# Designing a minibinder against a Mariniflexile DUF2383 protein

The target is a DUF2383 domain-containing protein from Mariniflexile.

Target sequence: MKKPEQSISILNELLILNSETEKLFFYVLDQVDDKILKNFFSLAGYERTKFIKYLDASIRESGNIPTFHDDSLLYNKIKDSNLMKAIKINDEQSLLTEAGKVQLLDIEKYQKALNNFEFSESDEELLEHHQDILVKSLYGIEVYKDFVAERNLSY

Starting binder: MRRELAEEFARLEAELREAIERVRNASSLGDFRRNMKELASAFRRILAFIRRHGLDDDYRDFVEQLAMRALNGDFTPDDEDEIDRILSRLAR

The predicted pose of the binder on its target:
Amino acid sequence: MKKPEQSISILNELLILNSETEKLFFYVLDQVDDKILKNFFSLAGYERTKFIKYLDASIRESGNIPTFHDDSLLYNKIKDSNLMKAIKINDEQSLLTEAGKVQLLDIEKYQKALNNFEFSESDEELLEHHQDILVKSLYGIEVYKDFVAERNLSY
Amino acid sequence: MRRELAEEFARLEAELREAIERVRNASSLGDFRRNMKELASAFRRILAFIRRHGLDDDYRDFVEQLAMRALNGDFTPDDEDEIDRILSRLAR
């Protein structure tokens, strides 16, 4: 059964969104030496790799071709991002806070998609599953922040 | 004295494991959020214990790595063996 054209367009938007966040998080991963930060960004980035895989598969199963991302614009966004500013001043709390803002915006995009468009049962379950993972990641940032805060207490 | 230290660490580690299980078994997002705050509190307590008693960075690194792996579902039998090694080292 063919999926509505509008839902395929939204799946492509989410694919692009996740591709952008994946590259951002892996870029940050390469820029930090701290074990706590490396653990967060590697896991959060890999979650996006899996989201991309399943969104790509869903788009192809409907007989469509996934949308490609333009990497040149992404580099400028990374360079000027608040995440990059936090890395440069070596502010681990700010870095995790900015990562949380990225996760929250993407959660909101998933919610908007689910509220405003109809998907097949399997695609709806996929998007809800992605959203649940992102919400858990967002709540987990509070734990990473506590680790960083306690680690930085002297004596 | 060192046995008492290892016993307190084991109790704090057990509290951490219970907090992790409550997060994993949460039945709603509201419960999940509440359970995550309890998990953060359990982490703070065991990290504060490590700092208070001047335990070396290996203990802190282990607890941080263990907790992160457990949260992501990567907890393994090797992690159980490492917990046993940590407890034995504290007891000596």

All structures and outcomes here are computed, and none is measured.

## Binder helices 2 and 3

The first design carries p.Phe32Glu, replacing an aromatic ring in helix 2 with an acid. The baseline, for now the starting binder, cannot be placed reliably on the target, so none of its residues has known partners. There is reason to expect that the mutation weakens binding. The variant's placement is also uncertain, though losing a large nonpolar surface is a plausible cost.

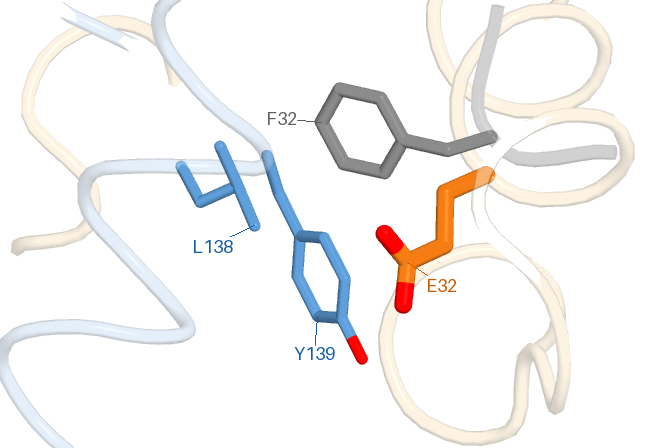
Close-up of p.Phe32Glu with the old binder laid onto the new pose, showing the old side chain in gray, the new one in orange, and target Leu138 and Tyr139 in blue. In every panel, a dashed line is a polar contact in that particular model; a bond that most other predictions lack is treated as absent in the text.

In the same helix, p.Met36Phe exchanges a flexible side chain for a rigid ring. The predicted interaction loses strength against the baseline. No dependable contacts emerge, but the ring may be too bulky for this position.

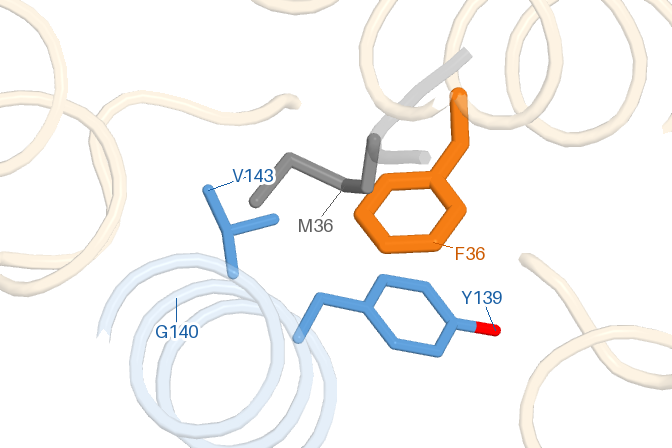
The binder's p.Met36Phe is shown with target Tyr139, Gly140 and Val143.

The mutation p.Arg33Lys keeps a positive charge on helix 2 while swapping a guanidinium group for an amine. It is likely detrimental to binding relative to the baseline. With the complex unresolved, contacts cannot explain why.

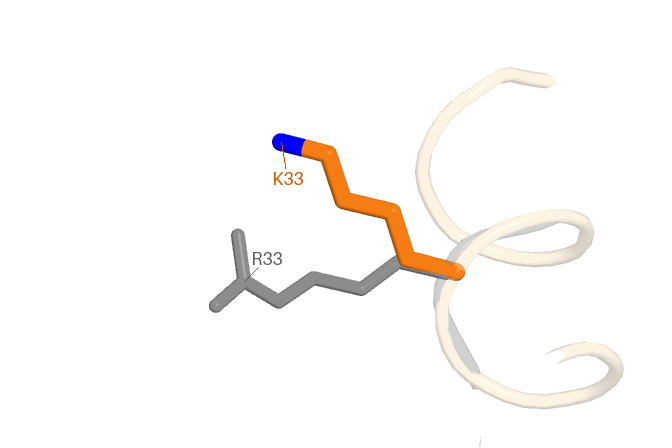
An overlay shows p.Arg33Lys, with no target residue near enough to draw.

In helix 3, p.Asn72Arg puts a long, positive side chain in place of a small amide. Weaker binding is expected. The binding geometry remains doubtful, and either size or charge could be responsible.

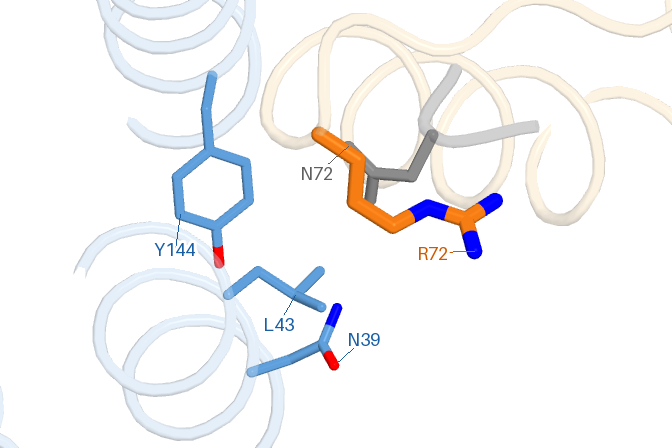
The binder's p.Asn72Arg appears with target Asn39, Leu43 and Tyr144.

Back in helix 2, p.Leu47Asp turns a hydrophobic residue into a short acid. The modelled interaction is weaker than the baseline's. No partners can be assigned, but aspartate offers little nonpolar surface and is a poor helix former, and either could matter.

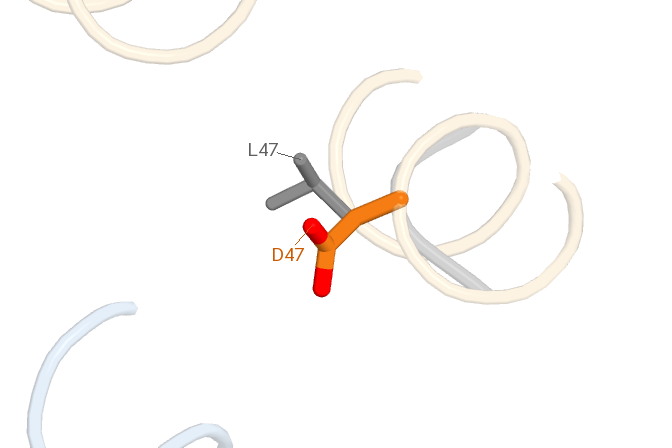
An overlay shows p.Leu47Asp, with no target residue within drawing range.

## Along binder helix 3

Still on the starting binder, p.Asp61Glu lengthens an acidic side chain by one methylene. It is likely neutral for binding, and the baseline stays. The model again settles on no trustworthy arrangement, and the two acids may simply be interchangeable here.

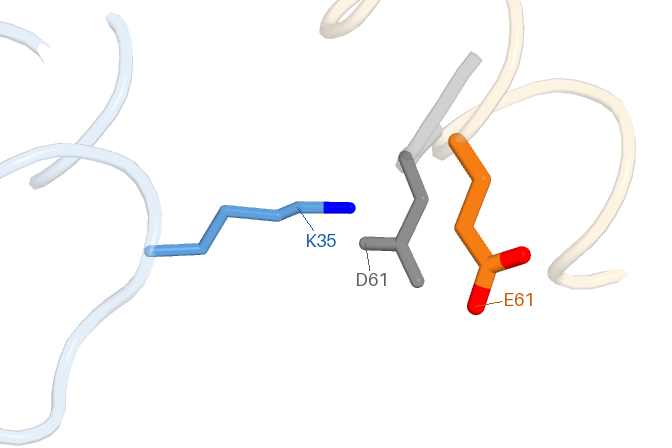
The binder's p.Asp61Glu is drawn with target Lys35.

The next design, p.Leu71Met, trades a branched hydrophobic side chain for an unbranched one of similar volume. There is reason to expect binding that is neither stronger nor weaker, so Leu71 is kept. Contacts remain unknown, but similar bulk and greasiness could account for the tolerance.

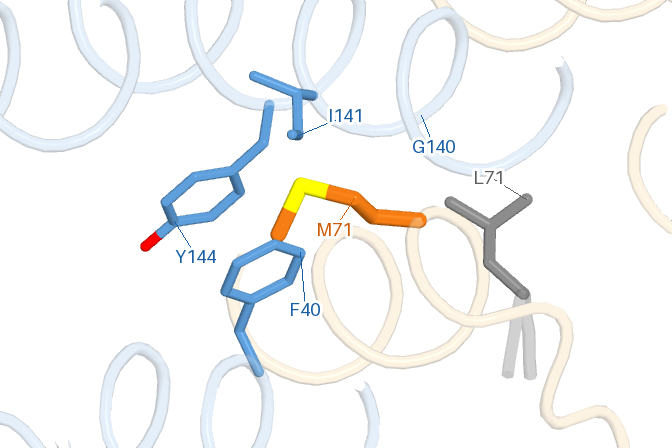
An overlay shows p.Leu71Met with target Phe40, Gly140, Ile141 and Tyr144.

With p.Gln65Tyr, a neutral amide becomes a neutral aromatic residue. The predicted interaction keeps about the strength of the baseline, and the mutation is not retained. Placement is still unreliable, and a ring here appears to add nothing.

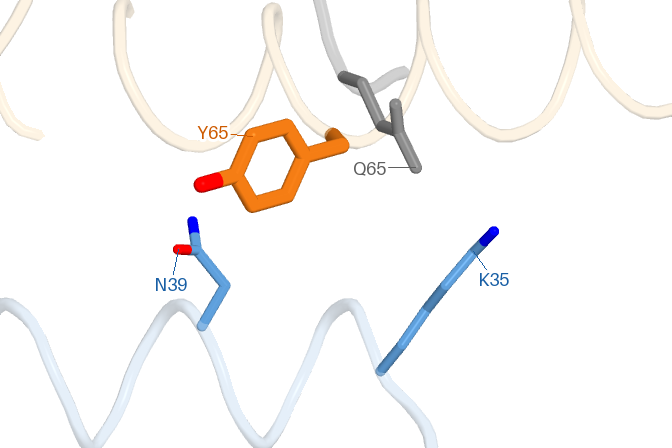
The binder's p.Gln65Tyr is shown with target Lys35 and Asn39.

The mutation p.Glu64Trp removes a negative charge and introduces a large indole. Relative to the baseline it is likely neutral for binding, and Glu64 stays. There are no credible contacts to explain why so large a chemical change matters so little.

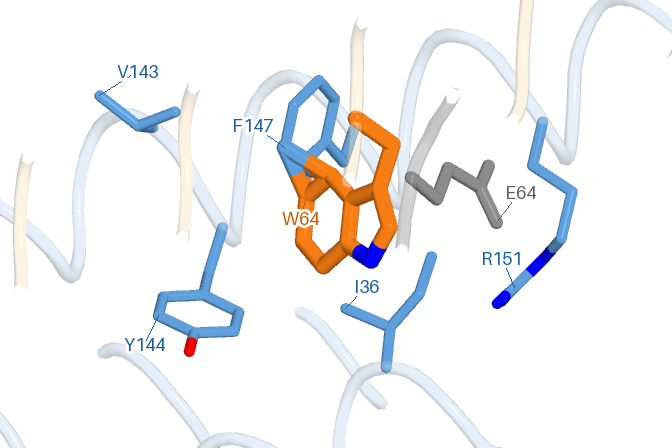
The binder's p.Glu64Trp appears with target Ile36, Val143, Tyr144, Phe147 and Arg151.

At binder position 71 again, p.Leu71Ala shortens the side chain to a methyl group. Binding is expected to weaken. This complex is also poorly defined, but since methionine is tolerated and alanine is not, the position seems to need hydrophobic bulk.

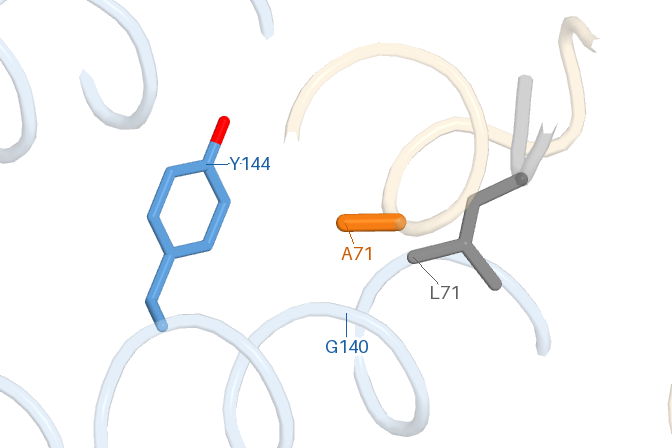
An overlay shows p.Leu71Ala with target Gly140 and Tyr144.

Earlier in the helix, p.Arg60His replaces a long cation with a shorter, mostly uncharged ring. The computed interaction loses strength against the baseline. The structure is too uncertain to supply a reason.

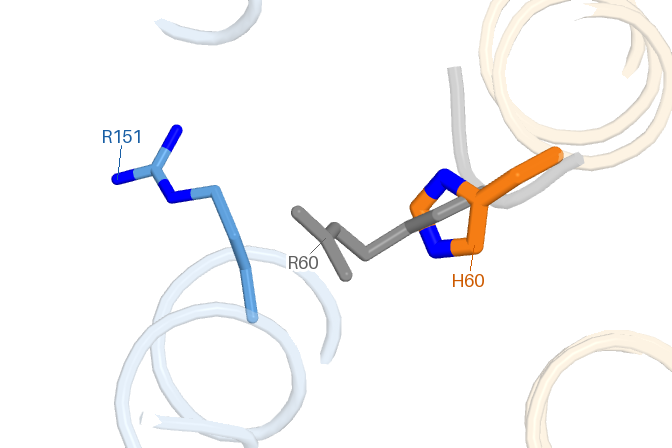
The binder's p.Arg60His is drawn with target Arg151.

The mutation p.Gln65Asp places a short acid where the glutamine has no assignable partner. It is likely beneficial for binding, and this design becomes the baseline. The binder now takes a well-defined position, with its Asp65 forming a salt bridge to target Lys35. Charge pairing probably helps anchor the helix, which would also explain why uncharged tyrosine offers no gain.

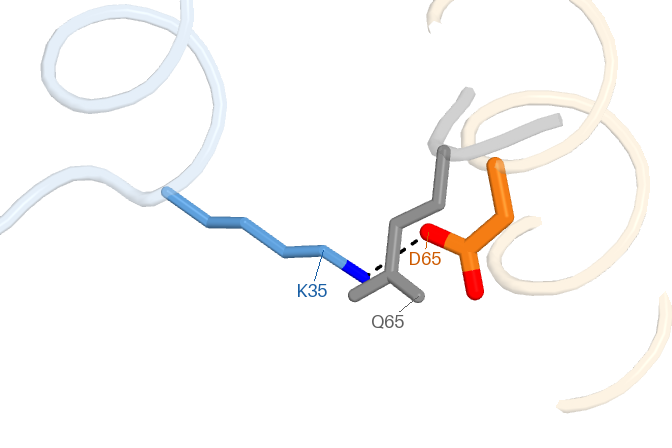
The binder's p.Gln65Asp is shown with target Lys35.

## Binder helix 4

On the Asp65 baseline, p.Ile83Val removes one carbon from a residue that has no persistent contact with the target. There is reason to expect weaker binding, and Ile83 is kept. The variant can no longer be placed with confidence. Direct contacts do not explain this, though the isoleucine may support the packing of the binder's own helices.

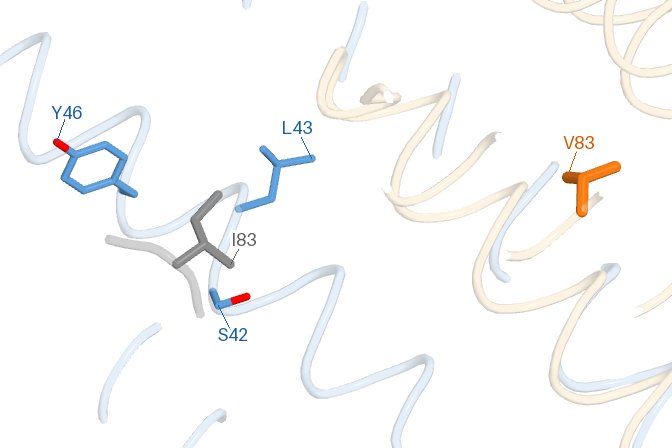
The p.Ile83Val variant is laid onto the earlier design's pose, with target Ser42, Leu43 and Tyr46.

## The target-facing sides of helices 2 and 3

The next design makes p.Met36Leu in helix 2, where the methionine rests against target Tyr139, Gly140 and Val143. The predicted interaction gains a great deal of strength over the baseline, and Leu36 is carried forward with Asp65.

Leu36 still lies against target Tyr139 and Val143 but no longer meets Gly140, and the binder shifts. Binder Arg33 gains a salt bridge to target Glu142, while binder Arg44 gives up its bridge to target Asp146 and settles against Phe147 and Glu150. Target Glu150 loses its packing with binder Leu47 and its salt bridge with binder Arg51. Compact, branched leucine may fit this patch better than flexible methionine or bulky phenylalanine, although the wider rearrangement could also contribute.

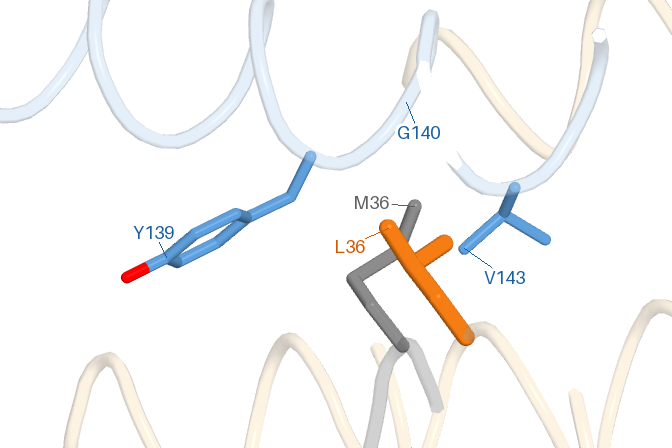
The binder's p.Met36Leu appears with target Tyr139, Gly140 and Val143.

The design p.Leu29Phe/p.Leu47Met/p.Glu64Leu/p.Asn72Asp alters both helices. In helix 2 of the baseline, Leu29 touches target Val135 and Lys136, and Leu47 leans on target Phe147. In helix 3, Glu64 only grazes target Ile36 and Arg151, and Asn72 sits against target Phe40. Together the mutations are likely beneficial for binding, and all four are kept.

Binder Phe29 now covers target Asp132, Val135 and Tyr139, and Met47 lies along target Glu150. Binder Leu64 nestles against target Ile36 and Phe147, while Asp72 just brushes target Leu43. The binder shifts again, bringing its Ala40 onto target Asp146 and its Phe43 onto target Glu150, whose backbone accepts a hydrogen bond from binder Arg51. Binder Arg33 loses its bridge to target Glu142, and binder Arg44 loses both its contact with target Phe147 and its bridge to Glu150.

Better nonpolar packing at binder positions 29 and 64 may outweigh the lost salt bridges, but no mutation is tested alone, so none can take the credit. The earlier neutral result for Trp64, on a different baseline, cautions that hydrophobicity there is not sufficient by itself.

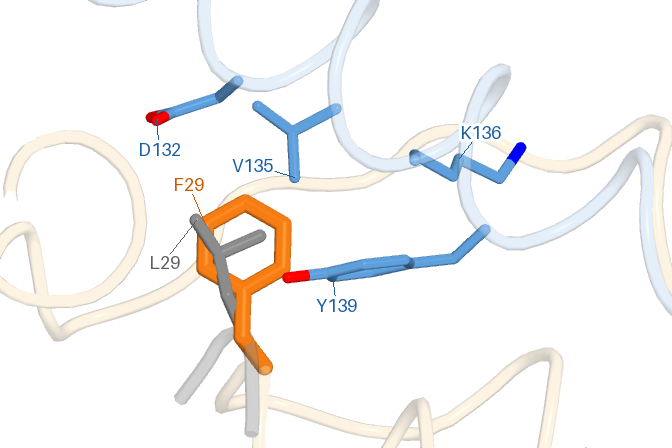
The binder's p.Leu29Phe is shown with target Asp132, Val135, Lys136 and Tyr139.

## The whole interface

The best design overall is p.Leu29Phe/p.Met36Leu/p.Leu47Met/p.Glu64Leu/p.Gln65Asp/p.Asn72Asp. It is predicted to bind far better than the starting binder, through a confidently modelled interface.

Final binder: MRRELAEEFARLEAELREAIERVRNASSFGDFRRNLKELASAFRRIMAFIRRHGLDDDYRDFVLDLAMRALDGDFTPDDEDEIDRILSRLAR

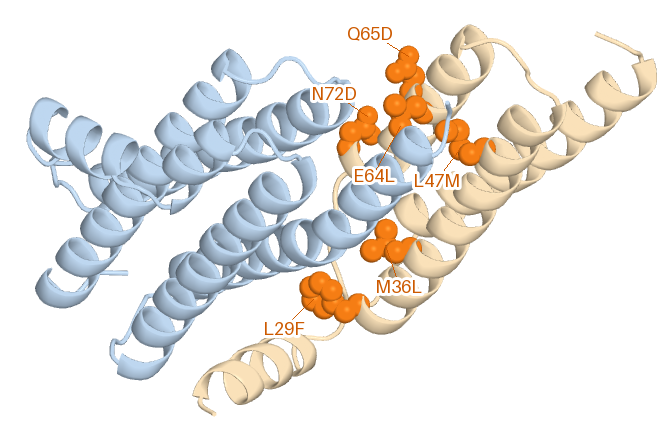
The whole final complex shows the target in pale blue and the binder in pale orange, with side chains that differ from the start as orange spheres.

The predictions favor a binder that lays nonpolar side chains along the target helix bearing Val135, Tyr139, Val143 and Phe147. Binder helix 2 supplies aromatic rings at positions 29, 32 and 43, and a leucine at 36, the most strongly supported single choice. From helix 3, Leu64, Ala67 and Met68 gather around target Phe147, with Leu64 and Met68 also reaching target Ile36. Binder position 71 calls for a leucine-sized hydrophobic residue against target Val143 and Tyr144. Helix 4 extends the surface, with Ile83 on target Gln131, Ile86 on target Val135 and Tyr139, Leu87 on target Glu108 and Gln111, and Leu90 on target Leu104.

Among polar contacts, the predictions most clearly favor an acid at binder position 65, paired with target Lys35. The final model also has a salt bridge from binder Arg51 to target Glu150 and a hydrogen bond from binder Glu82 to target Tyr139, though neither binder residue is tested by mutation. Binder Glu80 lies near target Glu128, a possible repulsion that is likewise untested.

The predictions disfavor acids in place of the binder's hydrophobic residues at 32 and 47, phenylalanine at 36, and smaller side chains at 71 and 83. They also disfavor lysine at 33, histidine at 60 and arginine at 72. All of these variants lack a reliable modelled complex, so the reasons for avoiding them remain tentative.